# Binding an aromatic, charged surface on a Bdellovibrio transpeptidase-family protein

How does a small helical protein cover aromatic rings that lie among charged side chains? The rings call for nonpolar partners, while the arginines and lysines beside them need water, hydrogen bonds or opposite charges. This is the problem posed by our target, a murein L,D-transpeptidase catalytic domain family protein from Bdellovibrio.

Target sequence: MKPLYGLAALAFIAQPVYAGSSFYTRKSKGVLLYDLYRKAGVPTPALQRTFEFLDLNSEKEFKVRADERLVTKEITNKNYAVIIDFTKPSSSRRLYLLNLNTGAVEKFYVAHGVNTGDDDAEKFSNIPDSRKSSLGLYLTGGSYVGKHGESLYLYGLEKSNDRAFERAIVMHGATYVSMDFLDKYGRMGRSWGCPAVSQQIIKKLIPLLKDGAVVYAYHKDLMPVAVTSPTVQNVGNNKGSTTDNSNNVMPEEIEP

Starting binder: GITKEELEDKLRKVIREAFDAGASVKETFNILDNFADKYADYFDDEEHFNILMSVFEEVEKEY

The predicted pose of the binder on its target:
Amino acid sequence: MKPLYGLAALAFIAQPVYAGSSFYTRKSKGVLLYDLYRKAGVPTPALQRTFEFLDLNSEKEFKVRADERLVTKEITNKNYAVIIDFTKPSSSRRLYLLNLNTGAVEKFYVAHGVNTGDDDAEKFSNIPDSRKSSLGLYLTGGSYVGKHGESLYLYGLEKSNDRAFERAIVMHGATYVSMDFLDKYGRMGRSWGCPAVSQQIIKKLIPLLKDGAVVYAYHKDLMPVAVTSPTVQNVGNNKGSTTDNSNNVMPEEIEP
Amino acid sequence: GITKEELEDKLRKVIREAFDAGASVKETFNILDNFADKYADYFDDEEHFNILMSVFEEVEKEY
């Protein structure tokens, strides 16, 4: 399984996507989507990281970790993206659903892991059974029906979260994410690590996000700013199998 | 491991002690929830939550 991810990046067809089709230049009714999202409260570093990933990878296949092996995936859903701002407490609507065509933003509540914190999300981990949320970029998979009802597979794309599939980290609905609970107790309940939303909201999110959408779990105090610089890179054979290159600068364990 | 009934008994004691000491509903639930974290491995997240809520609502009616 050695240095496969260093060779997985292929430019498929020479499409004129690189210049006039950047997500940074998309507009709705004359206004940049970037400006609409920032006005809605989406954190600038998270937005930049999400746009840079979309710009670099929208027209190619890449490898993602599924358990102990790599599988080939691509961004097949460019209609929506999600940014979760774990800087904010669970009592805040900190999951941003971004419409990548219109610039519309919807905000929802999302739980974090029991060992991540109480209301505030403070500790993160990629380690199985840590019961902590993880930070970083994810790609969505298909949906399935499990103990939480219909749930959405997530593949972690960074060292900080690349065991997500192995850990069974999915987006799902939960009874402990509700306005009644928040009103009475001042925060949401907590998962064993999954990004859990209300039972009603998961029914909305799955048809919008399934099959190859980008989800970014972000925390302002725990994310390196340098990796969000807008740099277009060809990922062909430009690196070996090193421990700390590319966009995987976050540690596997993150605590304040 | 611990049975559901054994966990429920531990939770009842924690809730009653907090309410008897004058804690608010919100404070008492946070005390309970943090106490119960050590038992998170015994049940899945939905069952764990349901146990906590069932016991909390039961004891809350006493106050």

All structures and outcomes here are computed predictions, and none has been confirmed by experiment.

The 63-residue minibinder meets the target mainly through its second and third helices. Substitutions are always in the binder, and every residue numbered above 100 belongs to the target. Each candidate is compared with the parent, meaning the best design so far.

## Along helix 2

Changing valine 25 to isoleucine is predicted to be neutral, and the starting design remains the parent. Binder Val25 rests against target Lys184. Isoleucine keeps a branched, nonpolar side chain there, which may explain the similar result, although the model cannot place this candidate reliably.

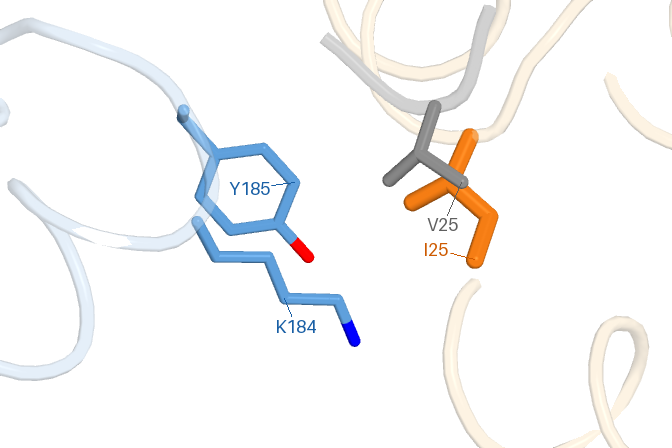
Valine 25 to isoleucine near target Lys184 and Tyr185, with the old side chain gray, the new one orange and target residues blue. Each close-up shows one of several predicted models, with close polar atoms joined by dashes; the discussion ignores those that don't recur across predictions.

With aspartate 41 to histidine, the candidate scores about level with the parent and is not kept. Binder Asp41 forms a salt bridge with target Arg131. Histidine lacks the negative charge, so that pairing may contribute little in this parent. The new contacts are uncertain.

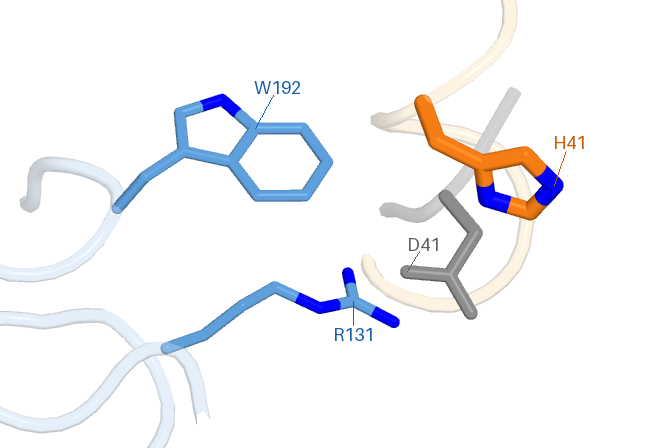
Aspartate 41 to histidine, beside target Arg131 and Trp192.

Substituting aspartate 33 to tryptophan weakens the modelled interaction, so aspartate stays. In the middle of helix 2, Asp33 makes salt bridges with target Arg187 and Arg190. No dependable structure emerges for the variant, but a bulky, neutral indole is presumably a poor replacement for a carboxylate shared by arginines.

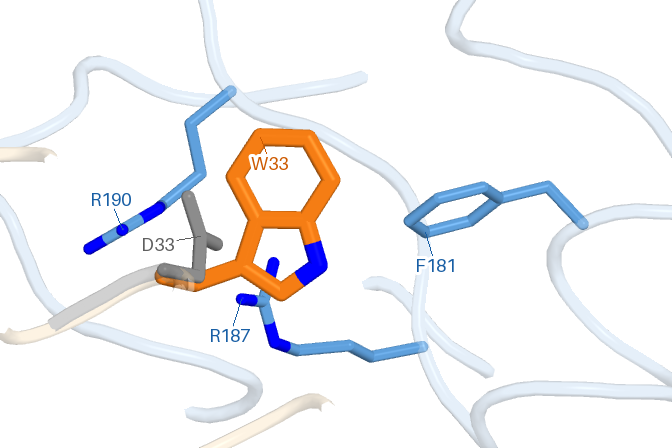
Aspartate 33 to tryptophan, overlaid on the parent's pose near target Phe181, Arg187 and Arg190.

## The ends of the contact face

The candidate carrying glutamate 46 to valine scores below the parent and is set aside. Early in helix 3, Glu46 hydrogen-bonds to the backbone and side chain of target Thr175 and lies against Thr175 and Tyr176. Valine's placement is unresolved, but its short hydrocarbon side chain cannot make those hydrogen bonds, a plausible cause of the decline.

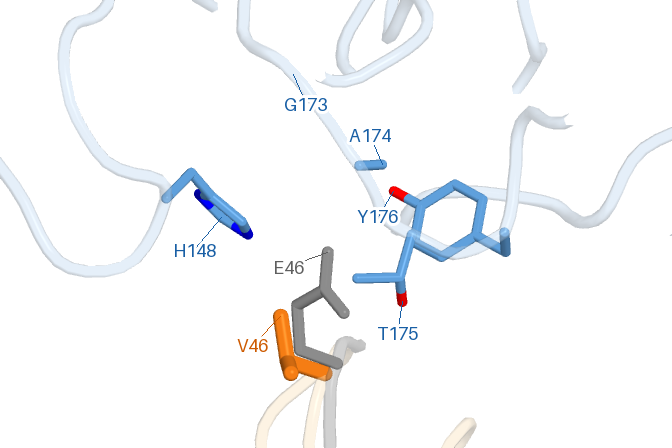
Glutamate 46 to valine, laid onto the parent's pose beside target His148, Thr175 and Tyr176.

Changing valine 25 to aspartate is predicted to be deleterious, and valine is retained. An acid near target Lys184 might seem attractive, yet the model settles on no arrangement that would support a salt bridge. Since isoleucine is tolerated, this position probably prefers nonpolar contact with the lysine's hydrocarbon stem.

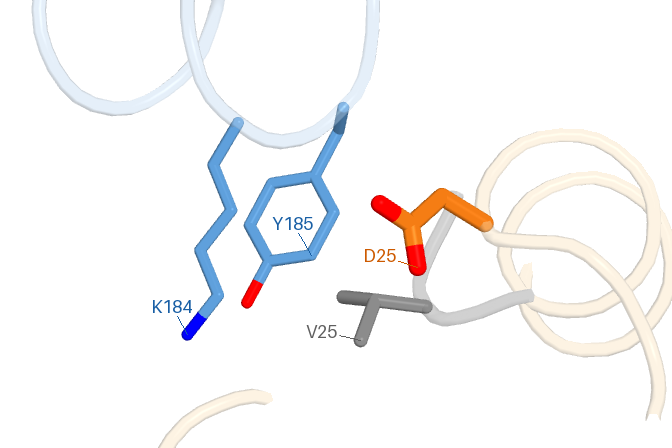
Valine 25 to aspartate, superimposed on the parent's pose with target Lys184 and Tyr185.

With aspartate 45 to asparagine, the design is less likely to bind, by the model, and the parent stands. On helix 3, Asp45 hydrogen-bonds to target His148 and Tyr176 and touches Tyr176 and Trp192. The amide's contacts cannot be assigned. Because its size is nearly the same, the lost charge or altered hydrogen bonding is the likelier explanation.

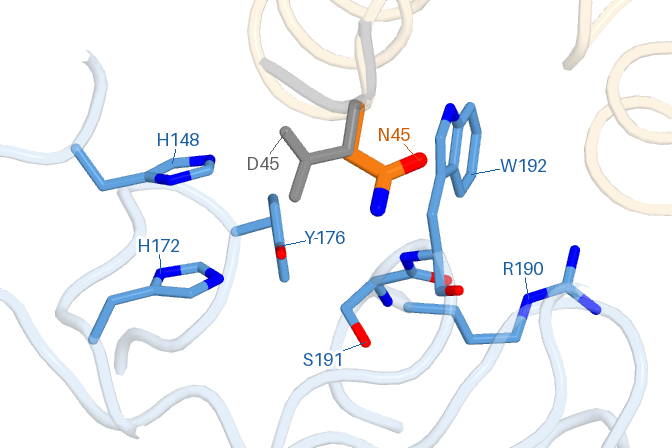
Aspartate 45 to asparagine, overlaid on the parent's pose among target His148, Tyr176, Arg190 and Trp192.

## Along helix 3

Substituting methionine 53 to tryptophan gives a candidate that is inferior by the score, so it is dropped. Binder Met53 lies against target Tyr185. A flexible methionine can mould itself to a ring, whereas a large, rigid indole may not fit, though there is no reliable geometry to confirm this.

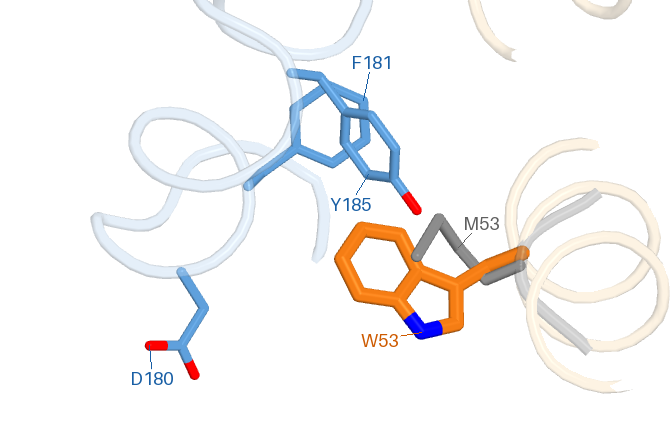
Methionine 53 to tryptophan, near target Asp180, Phe181 and Tyr185.

Changing glutamate 46 to histidine makes the modelled interaction weaker, and glutamate remains. Histidine can form hydrogen bonds, but whether it reaches target Thr175 is unclear. Both histidine and valine lack glutamate's charge and flexible reach, suggesting that polarity alone is insufficient here in this parent.

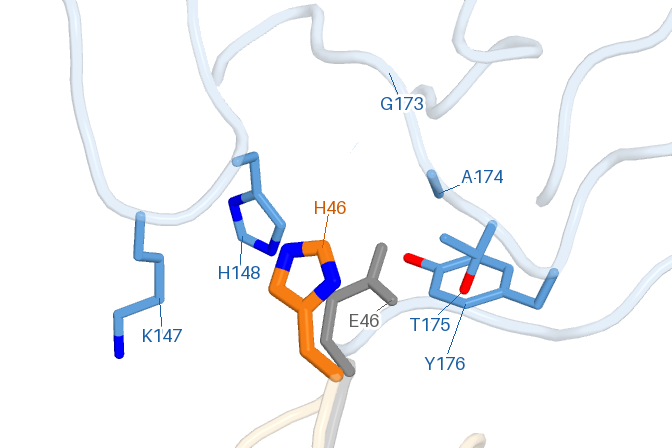
Glutamate 46 to histidine, placed on the parent's pose near target Lys147, His148, Thr175 and Tyr176.

The substitution serine 54 to glutamate scores below the parent and is not adopted. Binder Ser54 has no consistent partner on the target, and the variant's binding geometry is uncertain. The contacts do not explain this result.

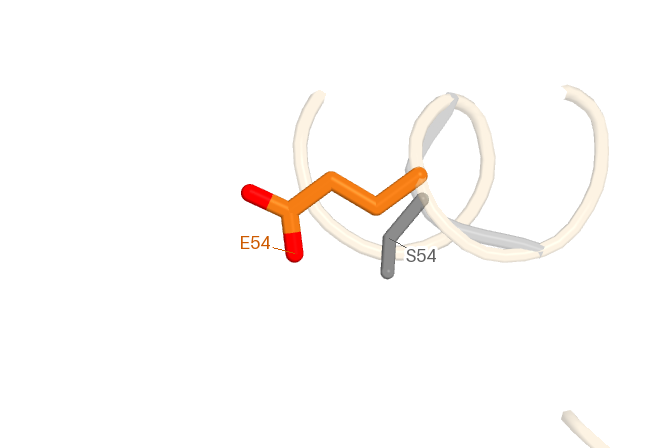
Serine 54 to glutamate, overlaid on the parent's pose, with no target residue close enough to draw.

## Facing target Phe181

Changing phenylalanine 49 to glutamate is predicted to be deleterious, so the ring stays. From helix 3, Phe49 nestles against target Tyr176 and Phe181. The model gives no trustworthy placement for the variant. Glutamate would give up aromatic packing and put a charge where shedding water is probably costly.

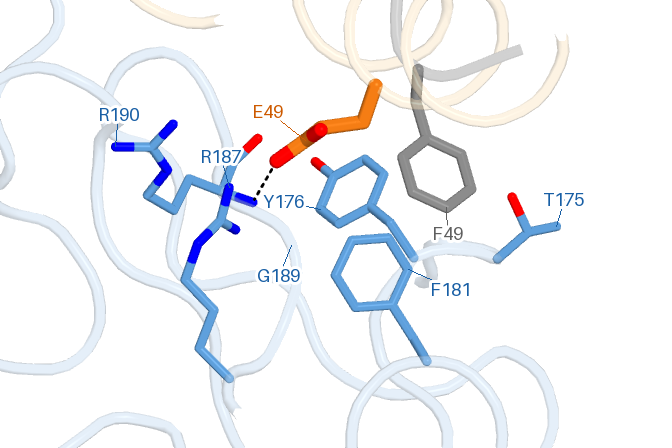
Phenylalanine 49 to glutamate, with target Tyr176, Phe181, Arg187 and Arg190.

With phenylalanine 29 to lysine, the candidate is inferior by the score, and the parent is unchanged. Phe29 reaches from helix 2 to target Phe181 and Tyr185. Lysine's contacts are undetermined, but it offers no flat ring, and its charge may be unwelcome near target Arg187.

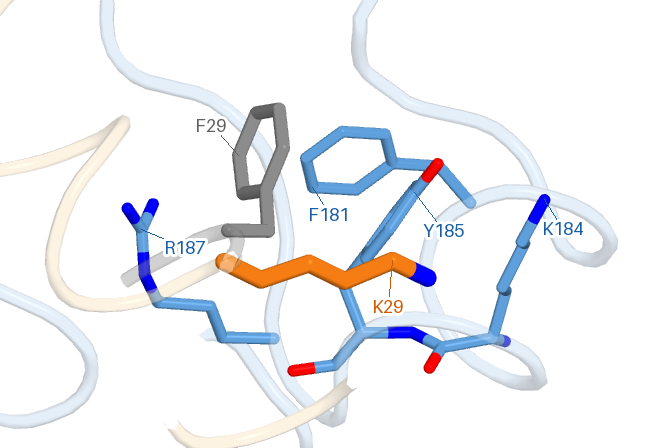
Phenylalanine 29 to lysine, laid onto the parent's pose beside target Phe181, Lys184, Tyr185 and Arg187.

## Around target Trp192 and Arg131

The candidate with aspartate 45 to glutamate scores far above the parent and takes its place. Whereas binder Asp45 bonds to target His148 and Tyr176, Glu45 hydrogen-bonds to the backbone of Trp192 while still resting against that residue. An extra methylene apparently brings the carboxylate within reach of a better partner. Asparagine, tried earlier, supplies neither the length nor the charge.

Other contacts shift too. Binder Lys26 now touches target Lys184, and binder Asn30 and Asn34 gain hydrogen bonds to Asp118 and Arg190, respectively. Binder Asp37 loses its salbridge to Arg190, and Glu46 loses a hydrogen bond to Thr175. The benefit may therefore extend beyond position 45.

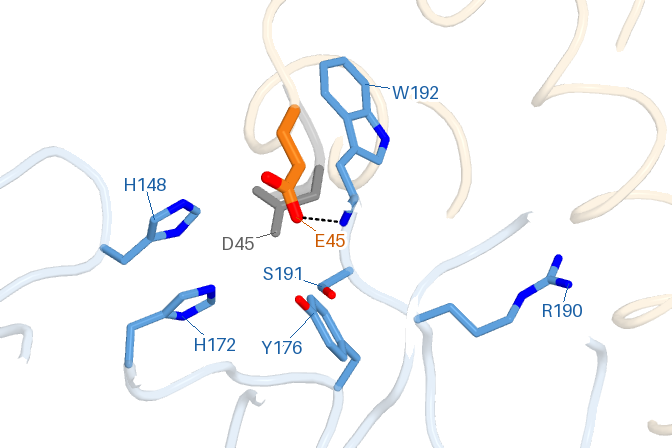
Aspartate 45 to glutamate, among target His148, Tyr176, Arg190 and Trp192.

On the Glu45 parent, changing alanine 40 to glutamate makes the design far less likely to bind, by the model, and alanine is kept. Ala40, on helix 2, sits against target Trp192. The variant cannot be positioned with confidence, but a long, charged side chain probably crowds the indole, outweighing any attraction to nearby Arg131.

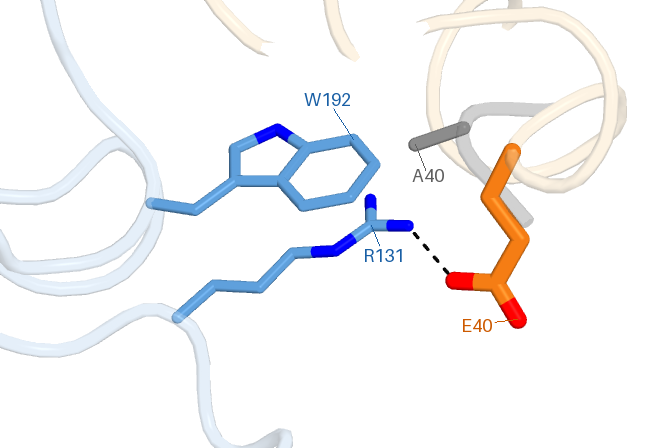
Alanine 40 to glutamate, beside target Arg131 and Trp192.

With aspartate 37 to asparagine, the modelled interaction gets much stronger, and this candidate becomes the parent. Before the substitution, Asp37 on helix 2 pairs with target Arg131. Asn37 instead lies against target Val114 and hydrogen-bonds to Asn115. A neutral amide can both donate and accept hydrogen bonds and is easier to bury beside valine, which may be worth more than the salt bridge.

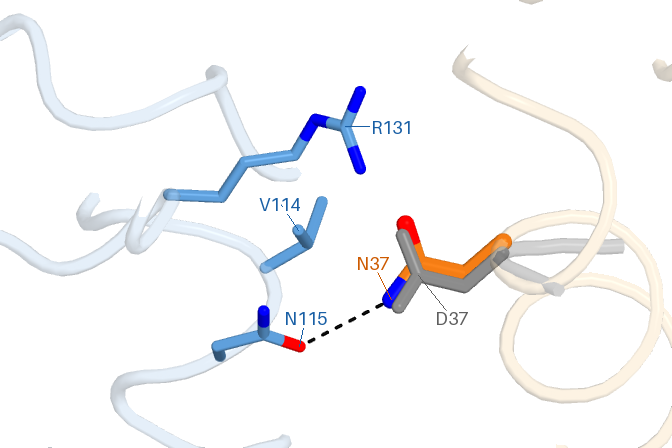
Aspartate 37 to asparagine, with target Val114, Asn115 and Arg131.

## Off the contact face and beside target Tyr185

Changing leucine 32 to alanine is predicted to be beneficial, and it is carried forward with Glu45 and Asn37. Neither side chain at this helix 2 position keeps contact with the target. Elsewhere, binder His48 regains the contact with target Trp192 that it has in the starting design. The smaller residue may let the helices settle differently, but the contacts do not establish a cause.

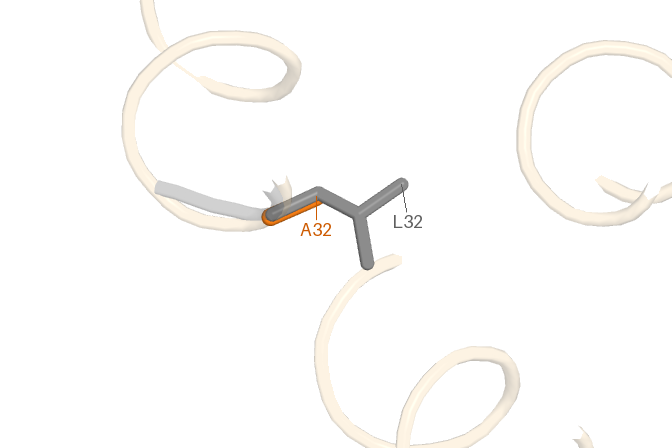
Leucine 32 to alanine, with no target residue near enough to be shown.

The substitution phenylalanine 56 to leucine leaves the score essentially unchanged, so the parent is retained. Both side chains reach target Tyr185 from helix 3, and binder Phe29 gains a contact with Arg187. Nonpolar bulk seems sufficient at position 56, even without a ring.

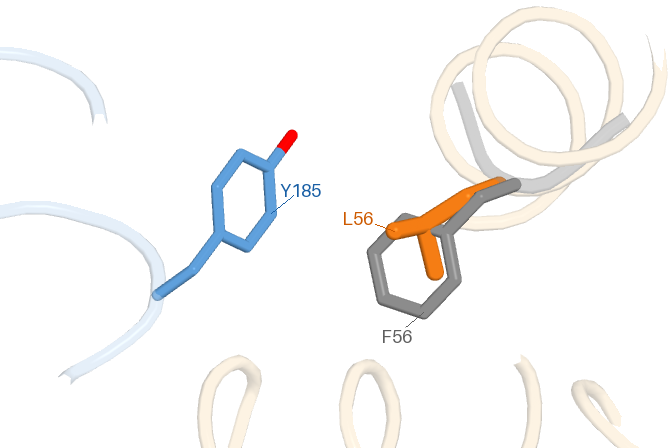
Phenylalanine 56 to leucine, next to target Tyr185.

## The whole interface

The best design combines leucine 32 to alanine, aspartate 37 to asparagine and aspartate 45 to glutamate. It scores far above the start, and its interface is predicted with confidence.

Final binder: GITKEELEDKLRKVIREAFDAGASVKETFNIADNFANKYADYFDEEEHFNILMSVFEEVEKEY

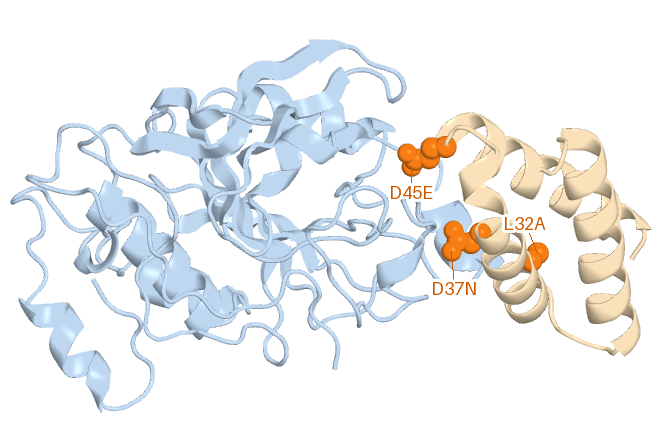
The final complex, with the target pale blue, the binder pale orange and side chains that differ from the start as orange spheres.

The predictions favor a nonpolar patch over target Tyr176, Phe181 and Tyr185, built from binder Phe29, Phe49 and Met53. Around it, position 25 accepts valine or isoleucine, and position 56 accepts phenylalanine or leucine. At target Trp192, they favor a small Ala40, a neighbouring His48 and a glutamate at 45 long enough to reach the backbone. Away from the target, alanine is preferred to leucine at 32.

The favored polar contacts are specific: binder Asp33 pairs with target Arg187 and Arg190, while a neutral Asn37 meets Val114 and Asn115. Binder Asn30 and Asn34 bond to Asp118, and Glu60 pairs with Lys184, though no candidate tests these positions. Glu46 is preferred in the starting design but has no steady contact in the final one.

The predictions argue against charges in place of the nonpolar residues at 25, 29, 40 and 49, and against tryptophan at 33 or 53. Although this site is rich in positive charge, they favor an acid in the interface where its length and position suit a particular partner.